# Antibody variants against Arabidopsis methionine sulfoxide reductase B2

The target was the chloroplastic peptide methionine sulfoxide reductase B2 of Arabidopsis thaliana.

Target sequence: AMGSSAPESVNKPEEEWRAILSPEQFRILRQKGTEYPGTGEYNKVFDDGIYCCAGCGTPLYKSTTKFDSGCGWPAFFDGLPGAITRTPDPDGRRIEITCAACGGHLGHVFKGEGFPTPTDERHCVNSISLKFTPENPTL

Starting Fv, numbered sequentially along each chain: VH: EVQLVQSGAEVKKPGESLKISCKGSGYSFAKSFLGWVRQMPGKGLEWMGIILPSESQTRYSPSFQGQVTISADKSITTAYLQWSSLKASDTAMYYCARKPKLPGQMYWGQGTLVTVSS VL: DIVMTQTPLSSPVTLGQPASISCRSSQSLLHPHDNNYLSWLQQRPGQPPRLLIYDASNRASGVPDRFSGSGAGTDFTLKISRVEAEDVGVYYCMQTLKKLYTFGGGTKVEIK

A model of the two together, with the target as the first chain:
């Protein structure tokens, strides 16, 4: 079989998350906050590697899907198989994206903006929700 | 600093081919989209199309689909606009342009004047 | 395609007097996440265009405060509160909601 496309669940009480996450990580990953545009660590990073959930470590995005969208947050046009859960916001205007393993808030996905990418999707992701792991470590 | 530097002016005859260039520096060329803009003499601006060099994918505005080719060479951070057979109506100023990741800036090349006449 | 309609085509103005340029889009430029994706460009004679206003109302870096943008949805306005000689040129609105950008037809501002 192809194996599960969804990662294993990572379930913790919110107080446990509060103990292991920084206050800002908790605000964004668990309380659905948004970092200020242009301020995130990964806005200008295009190195080869994998972006993982900052909360649970699950691989979420490959650097090969990252692009400069011009919008002030890291942007990816596709996630790793099964890694991203999509949920419409209550008002129906936006689609929230979360880590499929732990439910950590990543940001939102937008479709049909006309980007010349294979998917024409923009996963607009808070940098603090991510932890980058280089594929070619430097010495 | 971000720069977009275009190739020099061209004088051509109808039916000839042409490839003009736009070299980008000071930013991640491969991961940023770049567009081409036509300005016919005395007329307004027309967005022709865009490319994301890392994906080698383009999108063309409808009136330019099939009329020009947009391409890029990541290894030398250069984008191209190409005609297989020029027409007199292709006489225009051509700009490359990019909107950077943060709002409040937009970068333009200096322009390449293309004149097509008998 | 988002069609941008700009009026007037020409705006002769006495130095020091205001100018106002209108732009209408064929569909709303309001993005679900952000403000309205409408920009204003200035093209001085013989120069490439430059960005004046982004997101309908924000001045780009280095743009004097006599330039202001307003509007939402489908109707937008650029105002120059006191036209200076250096403001002569052609002004374009541009939608950036879809990444195949489209421009208004342009408004020539000139000193009368």
């Amino acid at each position: 079989a192809m194996g599960s496309s969804a990662p294993e669940s990572v379930n913790k009480p919110e107080e446990e998350w509060r103990a292991i996450l920084s206050p800002e990580q908790f605000r964004i990953l668990r309380q659905k906050g948004t970092e200020y545009p242009g301020t995130g660590e990964y806005n200008k990073v295009f190195d080869d590697g994998i972006y993982c959930c900052a909360g649970c470590g699950t691989p979420l995005y490959k650097s090969t899907t990252k692009f400069d969208s011009g919008c002030g947050w890291p942007a990816f046009f596709d996630g790793l198989p099964g890694a991203i859960t999509r949920t419409p916001d209550p008002d129906g205007r936006r689609i929230e994206i979360t880590c499929a393993a732990c439910g950590g808030h990543l940001g939102h996905v937008f479709k049909g903006e006309g980007f010349p990418t294979p998917t024409d999707e923009r996963h607009c992701v808070n940098s603090i929700s991510l932890k980058f792991t280089p594929e070619n470590p430097t010495l | 600093e971000v720069q977009l530097v275009q190739s020099g002016a061209e004088v051509k005859k109808p039916g000839e081919s042409l490839k003009i260039s736009c070299k980008g520096s000071g930013y991640s060329f491969a991961k940023s989209f770049l567009g081409w803009v036509r300005q016919m003499p005395g007329k307004g601006l027309e967005w022709m199309g865009i490319i994301l060099p890392s994906e080698s994918q383009t999108r063309y505005s409808p009136s330019f689909q099939g009329q020009v080719t947009i391409s890029a060479d990541k290894s030398i951070t250069t984008a191209y606009l190409q005609w297989s057979s020029l027409k007199a109506s292709d006489t225009a100023m051509y700009y490359c342009a990019r909107k950077p990741k943060l709002p409040g800036q937009m970068y333009w090349g200096q322009g390449t004047l293309v004149t097509v006449s008998s | 395609d988002i069609v941008m309609t700009q009026t007037p085509l020409s705006s002769p103005v006495t130095l020091g007097q205001p100018a106002s340029i209108s732009c209408r889009s064929s569909q709303s430029l309001l993005h679900p996440h952000d403000n309205n994706y409408l920009s204003w460009l200035q093209q001085r004679p013989g120069q490439p265009p430059r960005l004046l206003i982004y997101d309908a109302s924000n001045r780009a870096s280095g743009v004097p405060d006599r330039f202001s943008g307003s509007g939402a949805g489908t109707d937008f306005t650029l105002k120059i509160s006191r036209v200076e000689a250096e403001d002569v040129g052609v002004y374009y609105c541009m939608q950036t909601l879809k990444k195949l950008y489209t421009f208004g037809g342009g408004t020539k501002v000139e000193i009368k």

All structures and binding effects described here were computed, and none were measured.

## CDR-L1 and the first two heavy-chain loops

The first variant, VL P32A/H33M in CDR-L1, had far weaker predicted binding than the starting design. VL Pro32 had rested against target Arg94 and hydrogen-bonded through its backbone to target Arg93. VL His33 had hydrogen-bonded to target Arg94 and lain against target Phe110. The variant could not be placed reliably on the target, so its contacts were unknown, and the starting design remained the current lead.

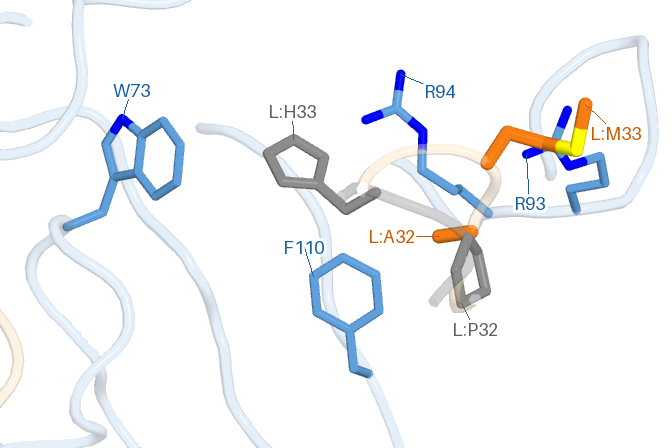
VL P32A/H33M laid onto the earlier pose near target Arg93, Arg94 and Phe110, with old side chains gray, new ones orange and target residues blue. Each close-up shows one of several predicted models, with close polar atoms joined by dashes; the description keeps to bonds found in a majority of the models.

VH K31R/L52G, spanning CDR-H1 and CDR-H2, was predicted to be neutral. VH Arg31 kept the lysine's contacts with target Phe46, Lys66 and Asp68 and added a hydrogen bond to the backbone of target Ser63. Glycine removed a leucine side chain that had only grazed the target. Elsewhere, VH Phe33 gained contact with target Thr117, while VH Ser32 and Lys101 let go of target Asp68 and Asn43, respectively. Gains and losses may have canceled, and neither edit was kept.

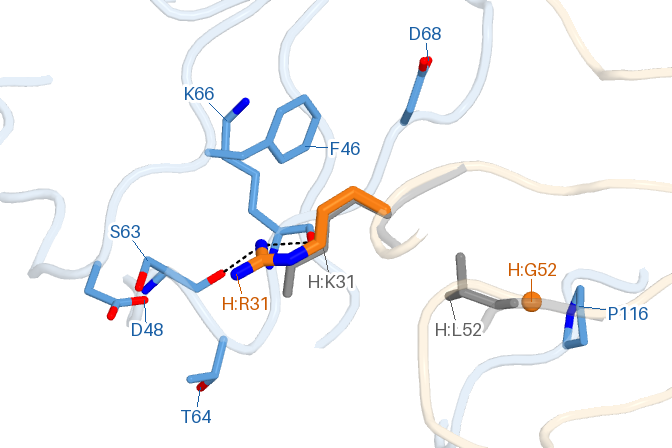
VH K31R/L52G with target Phe46, Ser63, Lys66, Asp68 and Pro116.

## CDR-L3 and the loops around target Asp68

With VH S32N and VL K98L together, computed binding went down sharply. VH Ser32 had hydrogen-bonded to target Asp68, while VL Lys98, in CDR-L3, had bonded to the backbone of target Gly112 and leaned on target Glu113. A leucine side chain cannot form such a bond, but no dependable model of the complex emerged, and either edit could have been responsible.

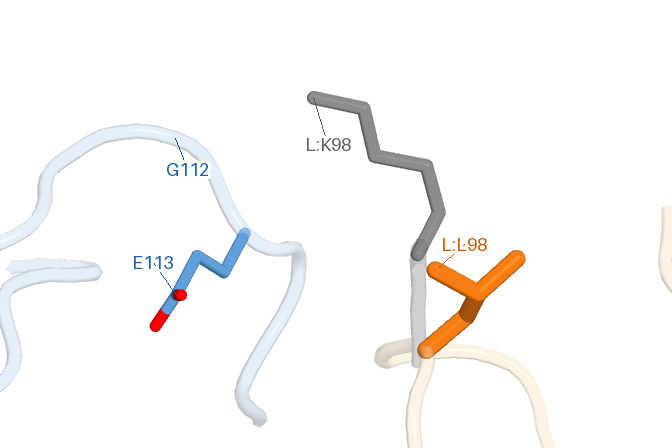
VL K98L beside target Gly112 and Glu113.

VH P100G, in CDR-H3, was predicted to stabilize the complex greatly and became the current lead. The proline had only brushed target Asp68 and Gly70, and the glycine stayed just within reach of the latter. The new contact appeared farther along the loop, where VH Pro103 settled against target Cys71. Proline restricts the backbone and glycine frees it, so the edit plausibly let the loop fit the surface better.

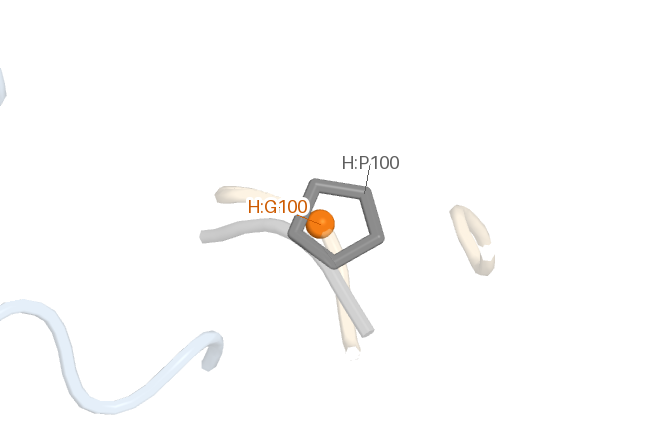
VH P100G, with no target residue close enough to be drawn.

Predicted binding was weaker with VH S32K, which was set aside. The lysine replaced the serine's hydrogen bond to target Asp68 with a salt bridge. However, VH Arg98 lost its own salt bridge to that aspartate, and VH Lys101 no longer packed against target Asn43. Another positive charge may have competed with the basic residues already gathered there.

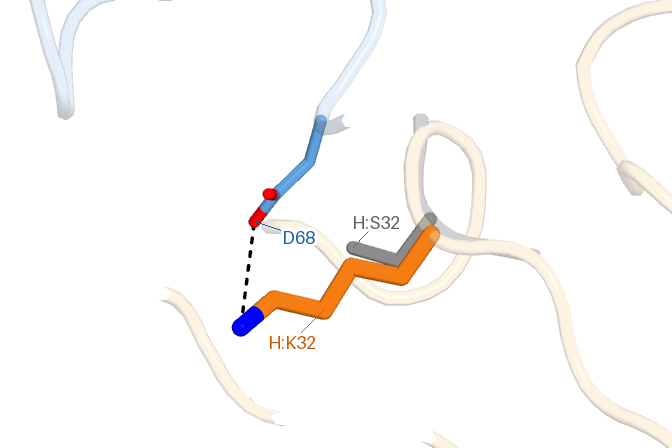
VH S32K next to target Asp68.

Combining VH R98S with VL P32R was predicted to be strongly deleterious. Serine at VH 98 made no lasting target contact, so the salt bridge to target Asp68 vanished, and the hydrogen bond from VH Ser32 went too. VL Arg32, like the proline in the current lead, only skimmed target Arg93 and Arg94, but it brought like charges together. Lost attraction, added repulsion or both could explain the drop.

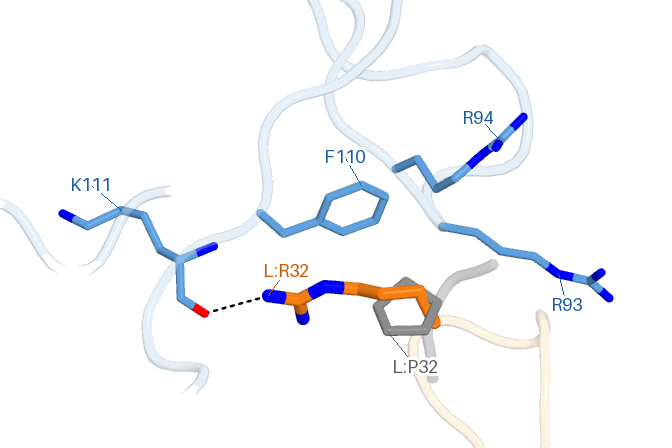
VL P32R near target Arg93, Arg94, Phe110 and Lys111.

VL K98Y, made alone, sent computed binding far down. The lysine had donated a hydrogen bond to the backbone of target Gly112, and the tyrosine variant had no trustworthy bound arrangement. This suggested that the site favors a slender, flexible, positive side chain, consistent with the earlier variant that put leucine there.

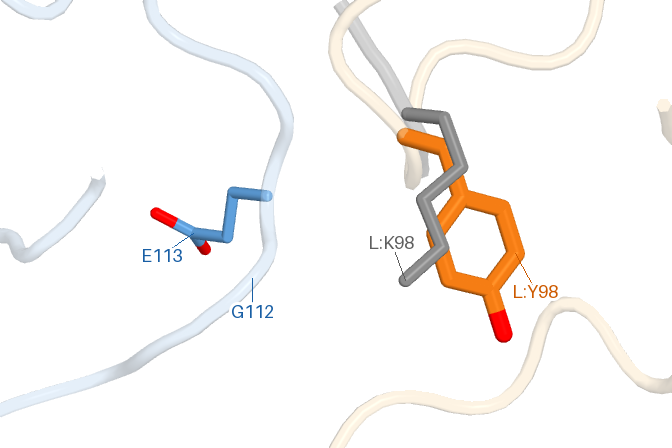
VL K98Y laid onto the earlier pose beside target Gly112 and Glu113.

VH K101S, in CDR-H3, was predicted to be beneficial and joined VH P100G in the current lead. The lysine had contacted target Asn43 and formed a salt bridge with target Asp68. Serine gave up Asn43 and hydrogen-bonded to Asp68, while preserving contact with target Lys44 and a backbone bond to target Gly72. VH Ser32 lost its bond to the aspartate. A small, neutral donor may have fitted more easily than a long cation near VH Arg98 and target Lys44.

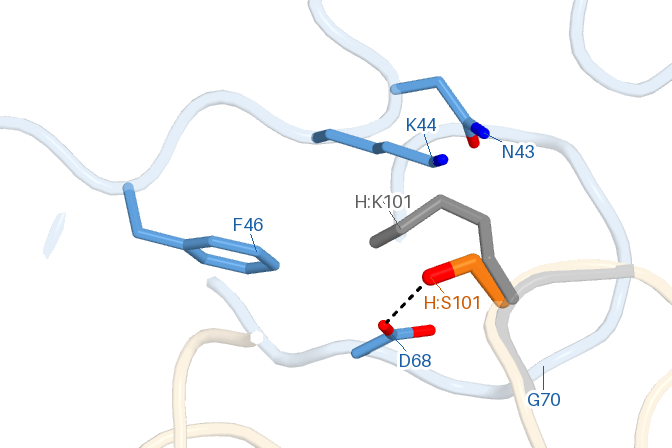
VH K101S among target Asn43, Lys44, Phe46, Asp68 and Gly70.

## CDR-H2 and CDR-L1

The CDR-H2 pair VH L52T/R59L was predicted to destabilize the complex severely. VH Leu52 had made only glancing contacts, whereas VH Arg59 had stretched along target Gly114, Phe115 and Pro116 and hydrogen-bonded to the Gly114 backbone. Losing the arginine was a plausible cause, but the edits were not separated and the variant's position on the target was uncertain.

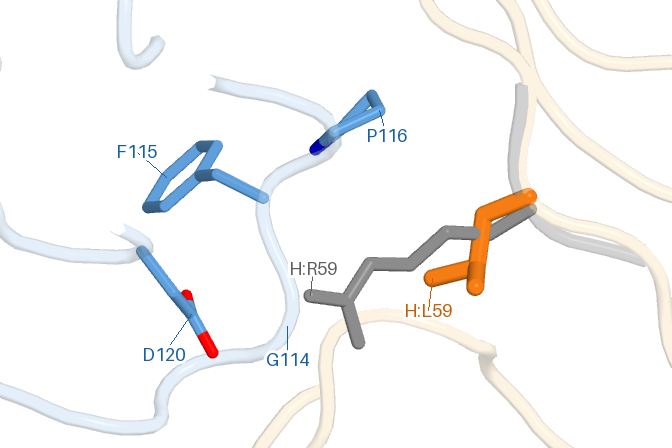
VH R59L laid onto the earlier pose with target Gly114, Phe115, Pro116 and Asp120.

Computed binding went up with VH E55V and VL H33D, and both entered the current lead. Valine kept the glutamate's contact with target Phe77, though not with target Pro118, offering a nonpolar partner to the aromatic ring. VL Asp33 lost the histidine's hydrogen bond to target Arg94 and hardly reached it, although a negative charge may suit that basic patch. Elsewhere, VH Lys31 bonded to the backbone of target Ser63, VH Leu52 met target Phe67, and VH Gln57 reached target Pro118. Neither edit could be credited alone.

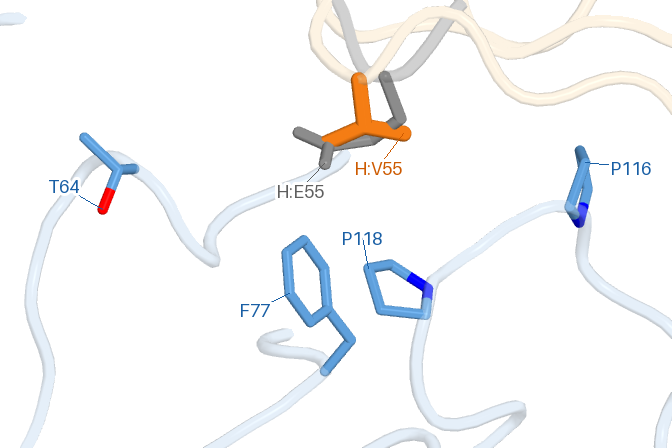
VH E55V with target Thr64, Phe77, Pro116 and Pro118.

## Position 32 in each chain

VH S32Y left predicted binding about the same and was not kept. The serine was by now only marginally in contact with target Asp68. Tyrosine hydrogen-bonded to it and lay against target Phe46, but VH Arg98 lost its salt bridge, as it had with VH S32K. Here, added aromatic contact without an extra charge may have made up the difference.

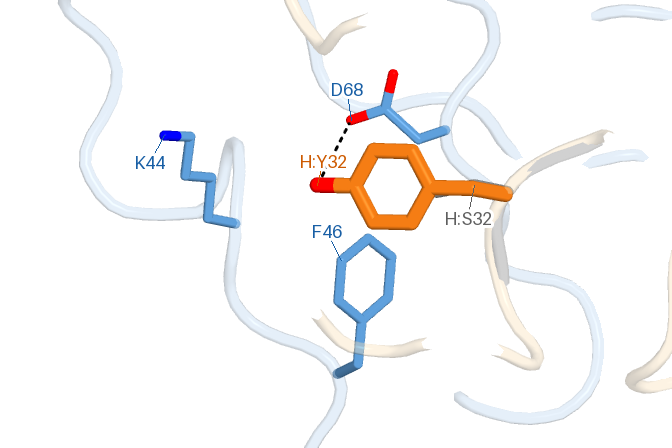
VH S32Y near target Lys44, Phe46 and Asp68.

On its own, VL P32A was predicted to be neutral, and the proline stayed. Its packing against target Phe110 gave way to faint contacts with that ring and target Arg93 and Arg94, apparently at little cost. This hinted that the drop with VL P32A/H33M came from the methionine or the combination, although the surrounding design had since changed.

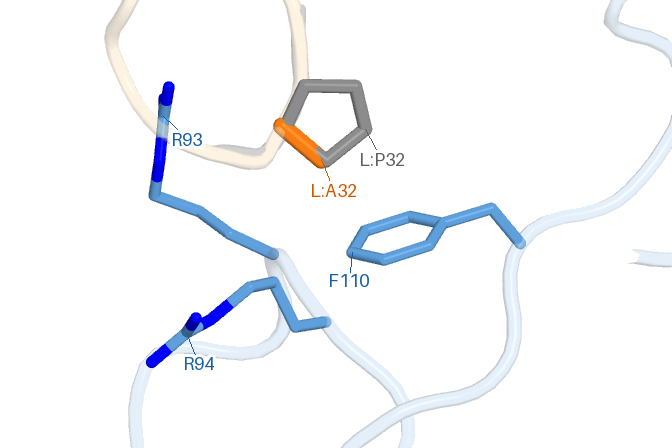
VL P32A beside target Arg93, Arg94 and Phe110.

## Along target Phe110 to Pro118

VH L52H together with VL H31I gave weaker predicted binding. At VH 52, histidine touched target Pro116 in place of the leucine's partner, target Phe67. VL His31 had rested on target Phe110 and hydrogen-bonded to target Glu113, and isoleucine sustained neither interaction. VH Lys31 also lost its bond to the backbone of target Lys66. With losses on both chains, the cause could not be assigned to one edit.

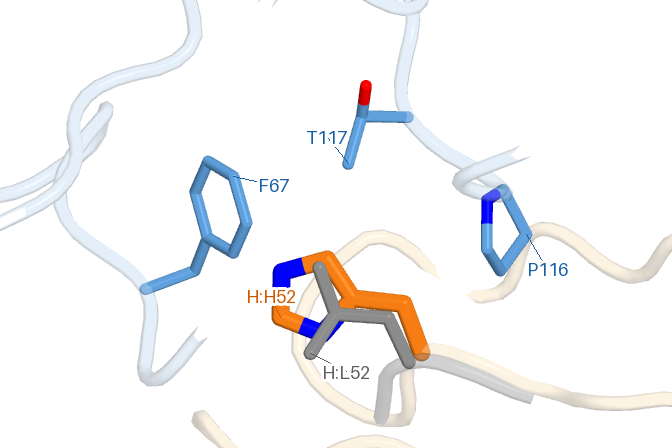
VH L52H with target Phe67, Pro116 and Thr117.

Computed binding held steady with VH Q57A/T58A, in CDR-H2, and the pair was not adopted. VH Ala57 retained the glutamine's contact with target Pro116 but lost target Pro118, while VH 58 stayed at the fringe of Pro116. Neither original side chain seemed to contribute much beyond what alanine could.

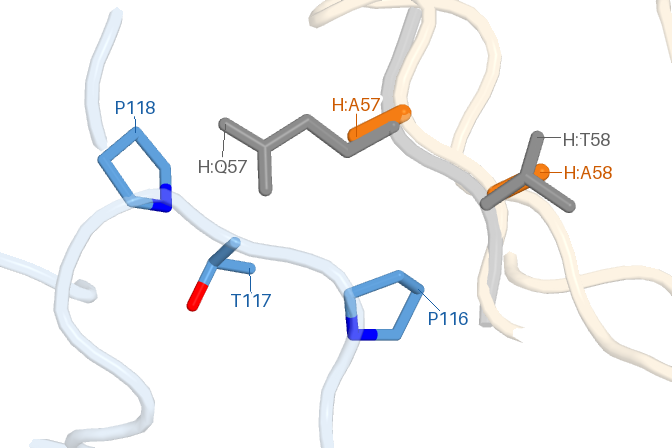
VH Q57A/T58A alongside target Pro116, Thr117 and Pro118.

VH T58V was predicted to be neutral, leaving the current lead unchanged. Valine resembles threonine in shape but lacks its hydroxyl, and both merely grazed target Pro116. As with alanine, the tolerance probably reflected how little this position engaged the target.

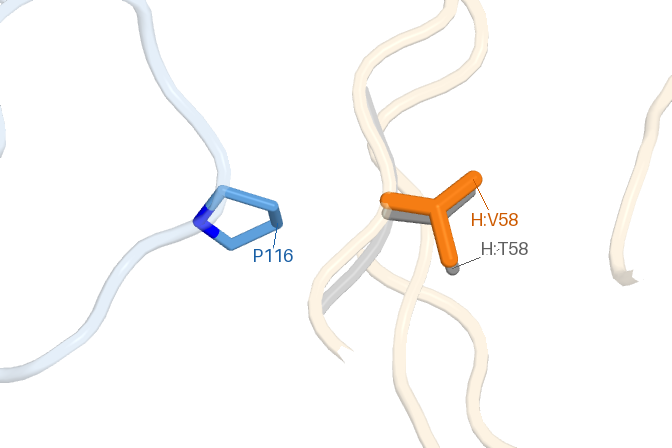
VH T58V near target Pro116.

## What this target wants from a binder

The best design overall carried VH E55V/P100G/K101S and VL H33D. Its predicted binding was far stronger than that of the start, and its interface was modelled with confidence.

Final design: VH: EVQLVQSGAEVKKPGESLKISCKGSGYSFAKSFLGWVRQMPGKGLEWMGIILPSVSQTRYSPSFQGQVTISADKSITTAYLQWSSLKASDTAMYYCARKGSLPGQMYWGQGTLVTVSS VL: DIVMTQTPLSSPVTLGQPASISCRSSQSLLHPDDNNYLSWLQQRPGQPPRLLIYDASNRASGVPDRFSGSGAGTDFTLKISRVEAEDVGVYYCMQTLKKLYTFGGGTKVEIK

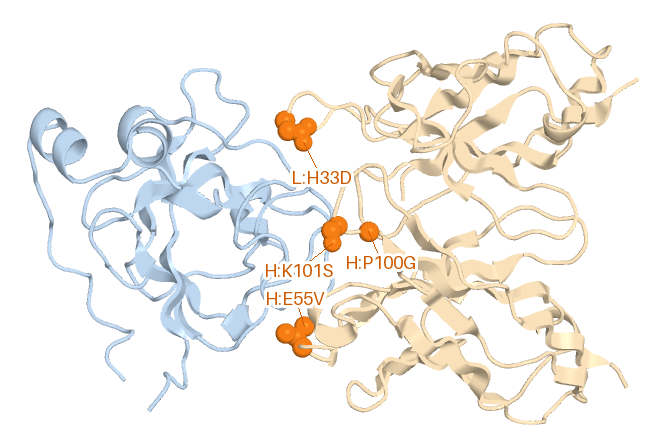
The final complex, with the target pale blue, the binder pale orange and side chains that differ from the start as orange spheres.

Around target Asp68, the predictions favor a salt bridge from VH Arg98 and a small hydrogen-bond donor at VH 101. They also favor glycine over proline at VH 100, with VH Pro103 resting on target Cys71. At VH 31, a long basic side chain reaches target Phe46 and the nearby backbone.

Along target Phe110 to Pro116, the favored designs hold the backbone with VL Lys98, VL Lys99 and VH Arg59, and keep a polar ring at VL 31 for target Phe110 and Glu113. The best also sets nonpolar VH Leu52 and Val55 against target Phe67 and Phe77, and acidic VL Asp33 and Asp34 near target Arg94 and Arg93. Of these positions, only VL 98 was edited alone, so the other preferences are less certain.

VH 57, VH 58 and VL 32 appear to tolerate small side chains. The predictions argue against tyrosine at VL 98, lysine at VH 32 and, more tentatively, replacing VH Arg59, VH Arg98 or VL His31 with residues that cannot maintain their polar contacts.